A nanobody against citrate lyase subunit gamma

The starting design is a 117-residue nanobody that lies across the strands of its target, citrate lyase subunit gamma from Synergistales, touching it with all three CDR loops.

Target sequence: MIVHSAQAGSDGKSDCFVTVKPAETMEWKYQGRNSQLFATRTDSLIRETLDRYGSPKVCLIVEDFGALPFVIRARVEVALERALKERA

Starting design: QVQLAESGGGLVQPGGSLRLSCSASGGIFSIRDVGWYRQAPGKQRELVASIYSGFGVITNYADSVKGRFTISRDNVEKRVYLEMNNLKPEDTAVYYCNALLNNVEYWGQGTQVTVSS

Predicted complex (target, then binder):
């Protein structure tokens, strides 16, 4: 399976910006303003989402601009779908 | 539309150094995710190094180039560089600049690097 680089979301208020790139291991980073209070929950959410998509070998970066958890999940899902989608 | 331009390739002896440069129409400074890939004849294109400039800067390197290559971003010149030191014959390839903007990948035309004794 070929992994493509992909992005989802925006840097707008209450959104998050997600970037997915091919990598040799599954890794992710969460960055955001005042994120330390929710870092564990958000980290678990990202990991759970990656695992649902087959634990792919990607580097996933989430920049959080105040997004609610369901927004973060949705943006991560769209970015992964774009990155893992087979080229037609 | 973004157009990427590479420069700095050439022929060098083993142990030599080169610096590749990548620029973009409209300024590469506004692009968060820039990288260098290479492709040798008969091989798949592979990541060499990448630089992500978001809340913080994240760099990544292929294991085969760690300690020898350095990716950097110059905000004044609005360029991304790949400093290649201690070059080896196995580094011979066409090197491509890559950028990801608005969910679209852009590729340069490539610059040839040849390391030959």
């Amino acid at each position: 399976m070929i992994v493509h680089s992909a992005q989802a979301g925006s840097d707008g208020k209450s959104d998050c910006f997600v970037t997915v790139k091919p990598a040799e291991t599954m890794e992710w980073k969460y960055q955001g303003r005042n994120s330390q209070l929710f870092a564990t929950r958000t980290d678990s959410l990202i990991r759970e989402t990656l695992d649902r998509y087959g634990s792919p070998k990607v580097c996933l970066i989430v920049e959080d601009f105040g997004a609610l958890p369901f927004v973060i999940r949705a943006r991560v899902e769209v970015a992964l779908e774009r990155a893992l989608k087979e080229r037609a | 539309q973004v157009q990427l331009a590479e420069s700095g390739g050439g022929l060098v002896q083993p142990g030599g150094s080169l610096r590749l440069s990548c620029s973009a129409s409209g300024g590469i400074f506004s692009i968060r995710d820039v990288g260098w890939y290479r492709q040798a004849p008969g091989k798949q294109r592979e990541l060499v190094a990448s630089i992500y400039s978001g809340f913080g800067v994240i760099t990544n390197y292929a294991d085969s180039v760690k300690g020898r290559f350095t990716i950097s971003r110059d905000n004044v010149e609005k360029r991304v560089y790949l400093e290649m030191n201690n070059l080896k014959p196995e580094d011979t390839a066409v090197y491509y600049c890559n950028a990801l903007l608005n969910n679209v990948e852009y590729w340069g035309q490539g610059t040839q690097v040849t390391v030959s004794s």

Numbering is sequential along each chain and follows no antibody scheme. In CDR1, Arg32 forms salt bridges with target Asp11 and Glu63, and Asp33 pairs with target Lys21. CDR2 sets Tyr52, Phe55 and Ile58 on the surface around target Ile61 and Glu63, while CDR3 covers target Ser5 to Gln7. All structures and mutational effects here are inferred by computation, not measured. Each design is made from, and compared with, the best so far, called the incumbent.

G54N replaces a CDR2 glycine that grazes target Gln31 and Glu63. In silico, the mutation should lower affinity. The nanobody can no longer be placed reliably, perhaps because the loop depends on glycine's small size or backbone freedom.

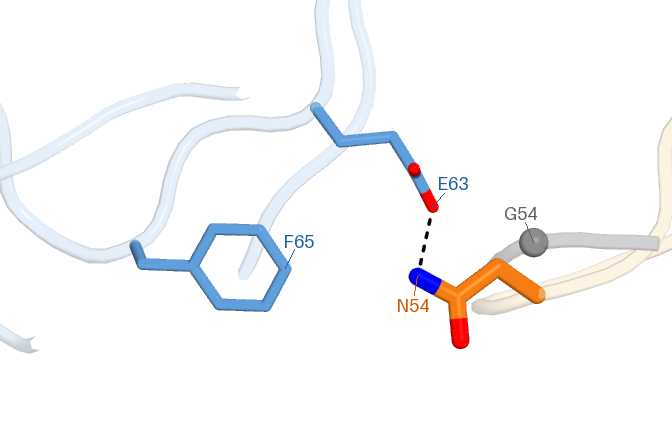
G54N near target Glu63 and Phe65, with the old side chain gray, the new one orange and target residues blue. Dashes in these pictures mark polar contacts in a single prediction; the text goes by what most predictions agree on, which may be fewer bonds.

N102T alters a CDR3 asparagine that only brushes target Gln7. The predicted verdict is an impaired binder. No dependable pose emerges, and so slight an original contact does not explain the loss.

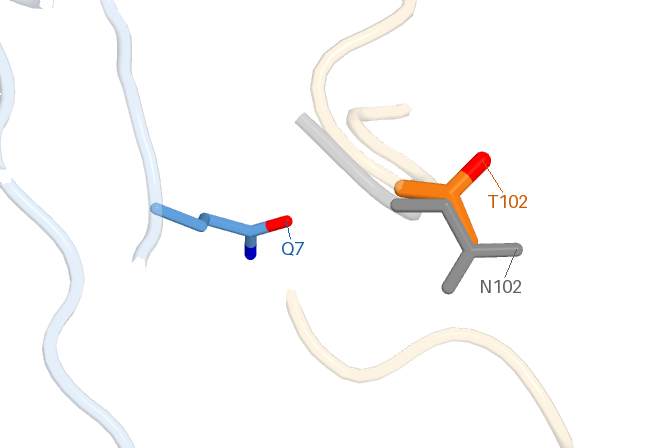
N102T beside target Gln7.

R32Y+Y52N changes the arginine that bridges target Asp11 and Glu63 and rests on Phe17, along with the tyrosine that covers target Thr19 and Ile61 and hydrogen-bonds to Glu63. Predicted binding drops, and the pose becomes uncertain. Losing either the complementary charge or the ring at position 52 could be responsible.

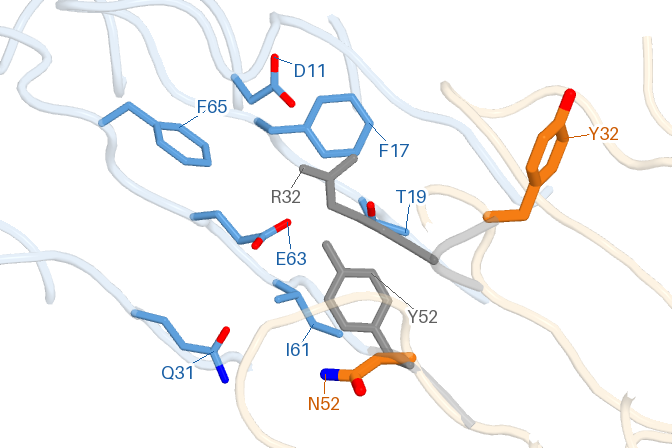
R32Y+Y52N laid onto the incumbent's pose, among target Asp11, Phe17, Thr19, Ile61 and Glu63.

L100N puts an amide in place of the CDR3 leucine lying on target Ser5, Ala6 and Gln7. With it, the modelled complex stays about as strong, and the incumbent stands. Asn100 keeps only target Ser5, but binder Asn103 now leans on target Gln7, which may compensate.

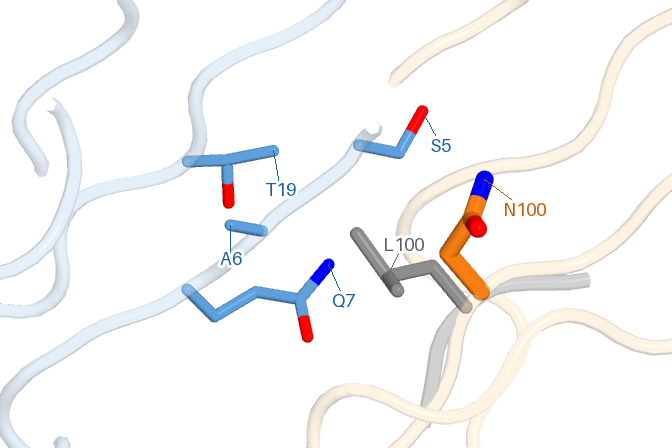
L100N with target Ser5, Ala6, Gln7 and Thr19.

I58H+N102F replaces the isoleucine resting on target Lys29 and Ile61 and the asparagine near target Gln7. In silico, the pair should lower affinity sharply. No reliable pose remains. A polar histidine may suit the aliphatic patch poorly, though position 102 has also proved sensitive on its own.

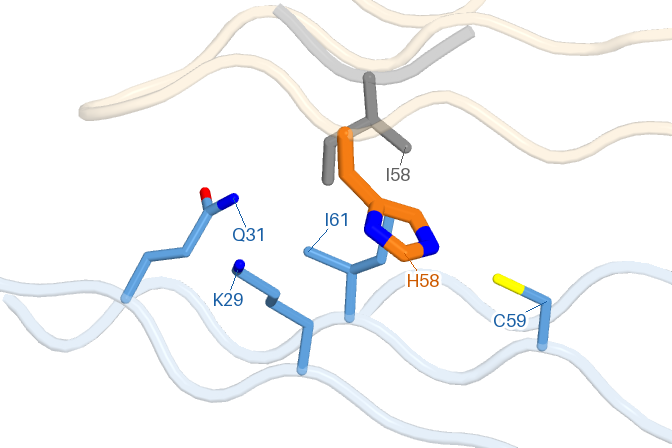
I58H near target Lys29, Gln31 and Ile61.

E105D shortens a CDR3 glutamate that touches target Ser5. The computed verdict is an equivalent binder, and the mutation is not kept. Asp105 makes no lasting contact, suggesting that the original one contributes little.

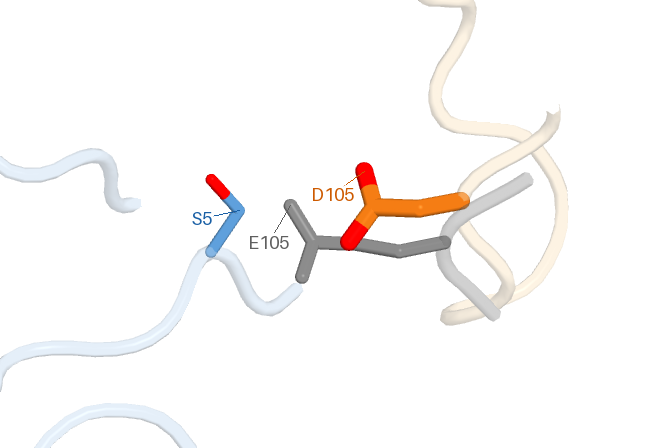
E105D beside target Ser5.

Y52W+N103S enlarges the ring on target Thr19, Ile61 and Glu63 and shortens an asparagine hydrogen-bonded to target Gln7. Predicted binding drops steeply, leaving no trustworthy pose. Tryptophan lacks tyrosine's hydroxyl, and serine may not reach the target backbone, so either could cost a hydrogen bond.

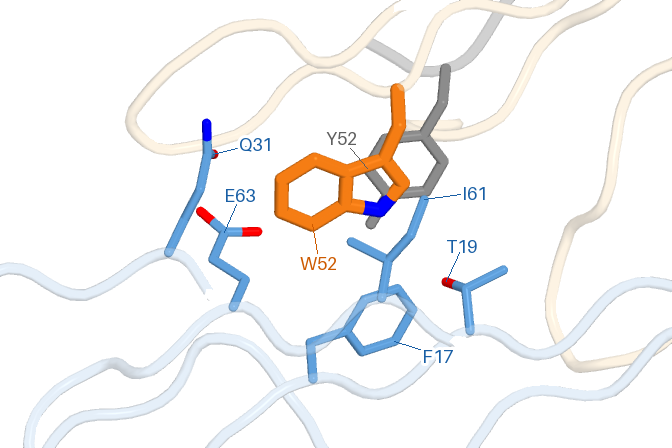
Y52W among target Phe17, Thr19, Ile61 and Glu63.

F55L exchanges the CDR2 ring that lies against target Gln31, Gly32, Glu63 and Phe65. Owing to this mutation, the modelled complex strengthens, and the design becomes the incumbent. Leu55 gives up target Gly32, keeps a backbone hydrogen bond to Glu63 and adds one to Gln31. The smaller hydrophobe probably lets the loop settle more comfortably.

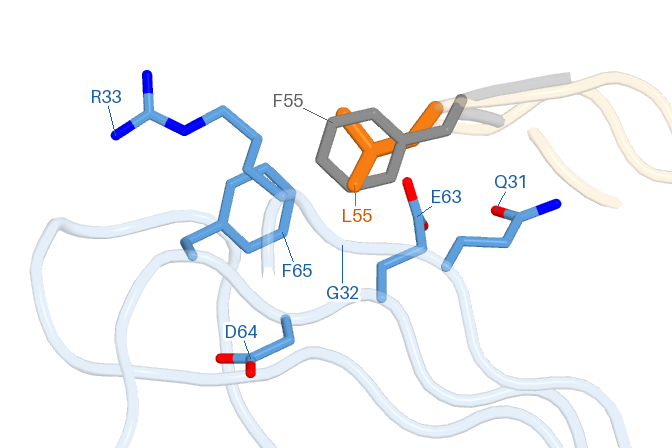
F55L with target Gln31, Gly32, Glu63 and Phe65.

L100F returns to the leucine over target Ser5, Ala6 and Gln7. In silico, it should raise affinity, and it is carried forward. Phe100 touches the same three residues, so the gain may come from a flat ring covering them more fully.

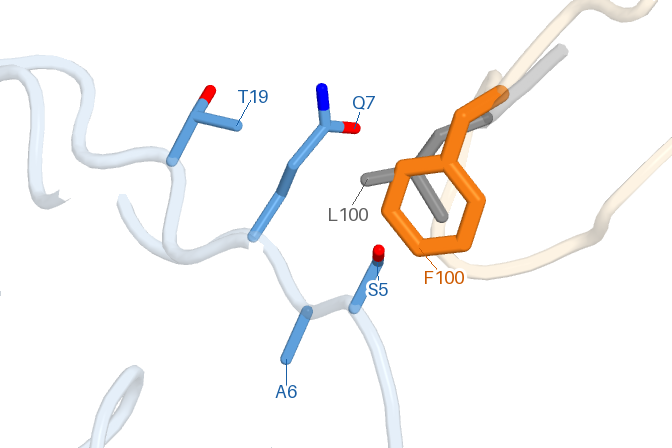
L100F with target Ser5, Ala6, Gln7 and Thr19.

F100W+N103S enlarges that ring over target Ser5 to Gln7 and replaces the asparagine bonded to the backbone of Gln7. The predicted verdict is a badly impaired binder. Its placement is unresolved, and either the bulk of the indole or a lost hydrogen bond could be the cause.

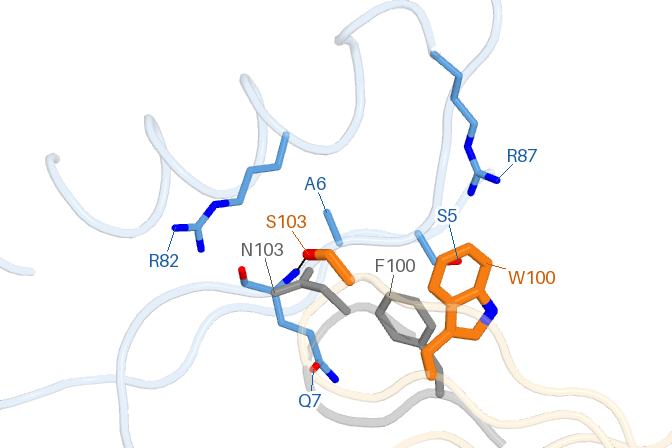
F100W+N103S near target Ser5, Ala6, Gln7 and Arg82.

D33L+L101K changes the aspartate paired with target Lys21 and a CDR3 leucine that skims target Gln7. Predicted binding rises, and both mutations are kept. Leu33 rests against target Lys21, which gains hydrogen bonds with binder Ser50 and Asn60. Binder Lys101 stays peripheral, and Tyr52 loses a hydrogen bond to target Thr19. Neutral partners for the lysine's tip and a hydrophobe along its stem may outweigh the salt bridge, but neither mutation is tested alone.

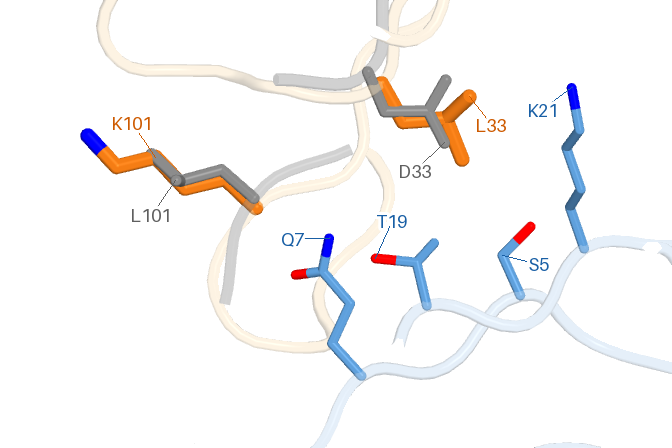
D33L+L101K with target Ser5, Gln7, Thr19 and Lys21.

G54E+G56S gives side chains to two glycines, the first close to target Gln31 and Glu63, the second bonded through its backbone to target Gln31. Owing to the pair, the modelled complex weakens greatly, and its geometry becomes uncertain. A new carboxylate may repel target Glu63, and losing both glycines may strain the loop.

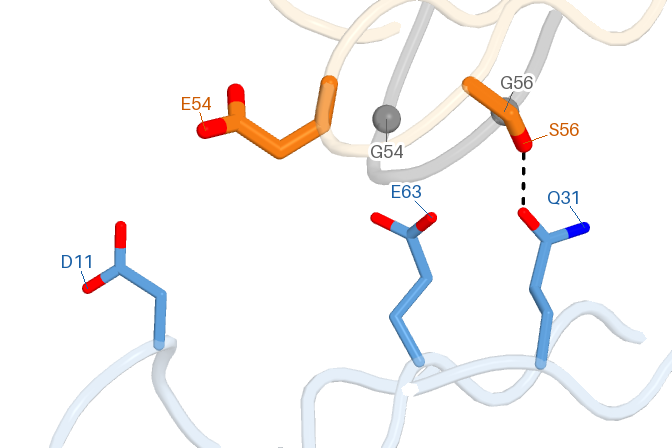
G54E+G56S near target Asp11, Gln31 and Glu63.

L55F+I58T replaces the leucine on target Gln31, Glu63 and Phe65 and the isoleucine on target Lys29 and Ile61. In silico, this should lower affinity. Thr58 gains hydrogen bonds to target Lys21 and Lys29, but binder residues 55 and 56 lose theirs to target Gln31, and Leu33 leaves target Lys21. Phenylalanine is already the poorer choice at 55, so threonine's share is unclear.

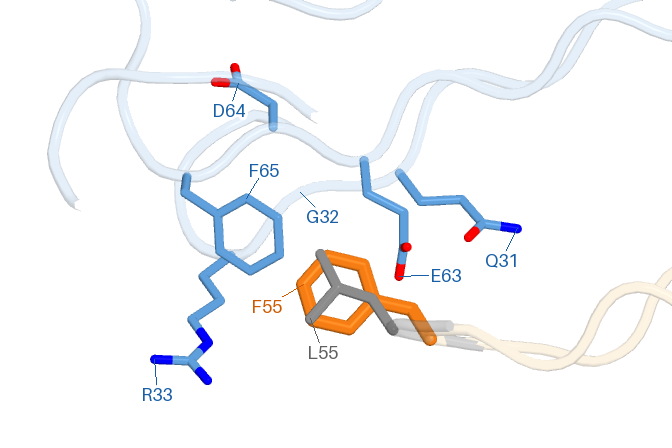
L55F among target Gln31, Gly32, Glu63 and Phe65.

F29D+G56L changes a CDR1 phenylalanine with no lasting target contact and the glycine bonded to target Gln31. The computed verdict is an improved binder, which becomes the incumbent. Leu56 lies against target Lys29, binder Asp29 makes no steady contact, and Leu55 loses its backbone bond to target Gln31. Covering the lysine's aliphatic stem is a plausible benefit, although an indirect effect of F29D cannot be excluded.

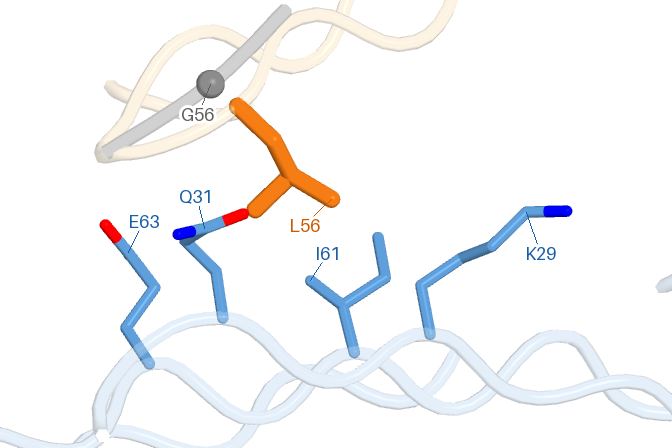
G56L with target Lys29, Gln31, Ile61 and Glu63.

L55F+I58L again puts a ring in place of the leucine on target Gln31, Glu63 and Phe65, and shifts the branching of the residue on target Lys29 and Ile61. Predicted binding drops steeply. Both positions keep their partners and Phe55 adds target Gly32, but binder Asn60 loses its bond to target Lys21. These modest changes hardly explain so large a loss.

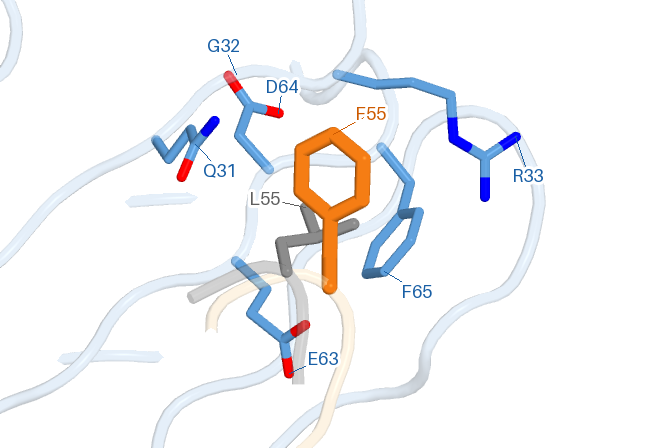
L55F beside target Gln31, Gly32, Glu63 and Phe65.

Y52L+F100W replaces the tyrosine on target Thr19, Ile61 and Glu63 and the phenylalanine on target Ser5 to Gln7. Owing to these mutations, the modelled complex weakens greatly and has no settled pose. Leucine cannot supply tyrosine's side-chain hydrogen bond, and tryptophan may again be too large.

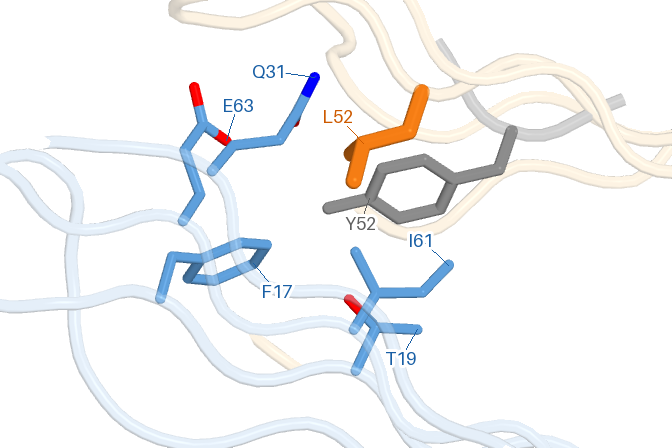
Y52L among target Phe17, Thr19, Ile61 and Glu63.

G54R+L56N changes the glycine grazing target Glu63 and the leucine on target Lys29. In silico, the pair should lower affinity. Arg54 forms salt bridges with target Asp11 and Glu63 and touches Phe17, but Asn56 shifts to target Gln31 and Leu55 loses target Phe65. Since binder Arg32 already serves those acids, a second arginine may not repay the lost packing.

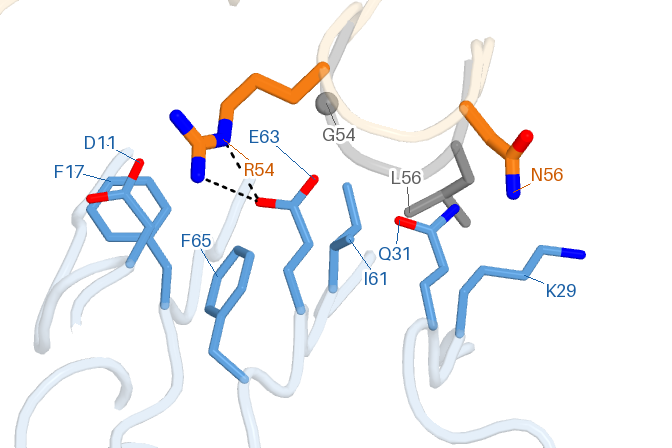
G54R+L56N with target Asp11, Phe17, Lys29, Gln31 and Glu63.

L55Y places a phenol where leucine meets target Gln31, Glu63 and Phe65. The predicted verdict is a severely impaired binder. Tyr55 keeps the backbone bond to target Glu63 but packs only against Gln31, and binder Arg32 also loses its packing on target Glu63. New contacts from binder Leu47, Ile58 and Asn60 to target Pro22, Lys21 and Glu27, respectively, suggest that the larger side chain tilts the nanobody.

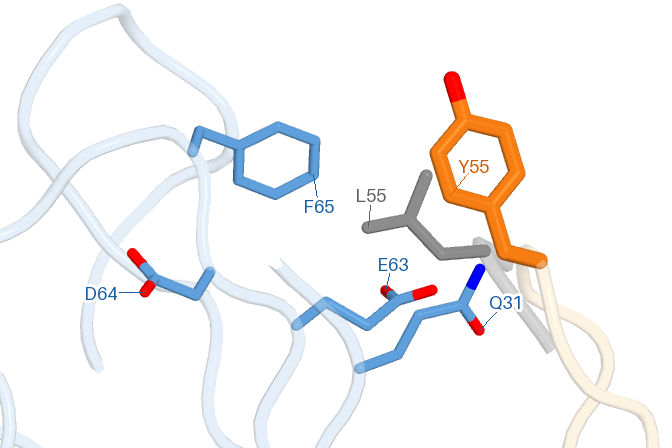
L55Y near target Gln31, Glu63, Asp64 and Phe65.

The best design overall carries F29D+D33L+F55L+G56L+L100F+L101K. It is predicted to bind far better than the starting design, with a confidently modelled interface.

Final design: QVQLAESGGGLVQPGGSLRLSCSASGGIDSIRLVGWYRQAPGKQRELVASIYSGLLVITNYADSVKGRFTISRDNVEKRVYLEMNNLKPEDTAVYYCNAFKNNVEYWGQGTQVTVSS

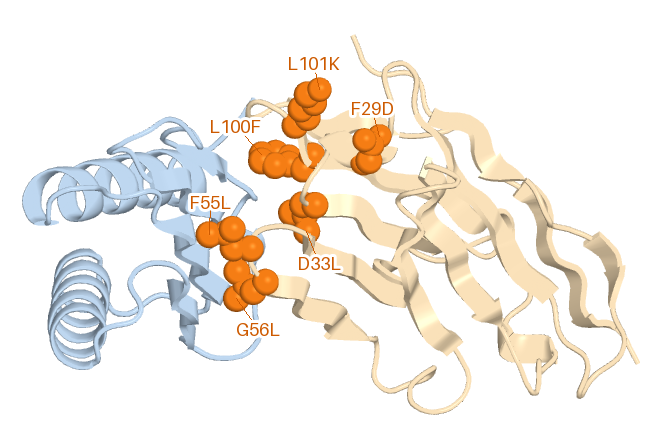
The final complex, with the target pale blue, the binder pale orange and side chains that differ from the start as orange spheres.

Against this target, the predictions favor well-fitted hydrophobic side chains around a few polar anchors. The anchors are Arg32 at target Asp11 and Glu63, Tyr52 at target Glu63, and Asn103 at the backbone of target Gln7, although each is mutated only in pairs. Single mutations support a compact leucine at binder position 55, beside target Phe65, and a phenylalanine at 100, over target Ser5 to Gln7. Paired mutations suggest aliphatic residues at binder positions 33, 56 and 58, against target Lys21, Lys29 and Ile61, with framework Asn60 hydrogen-bonding to target Lys21.

The predictions disfavor aromatic rings at binder position 55, the replacements tried for Gly54 and Asn102 and, less certainly, tryptophan at 100. Designs that gain salt bridges or hydrogen bonds while giving up established packing also tend to fare worse.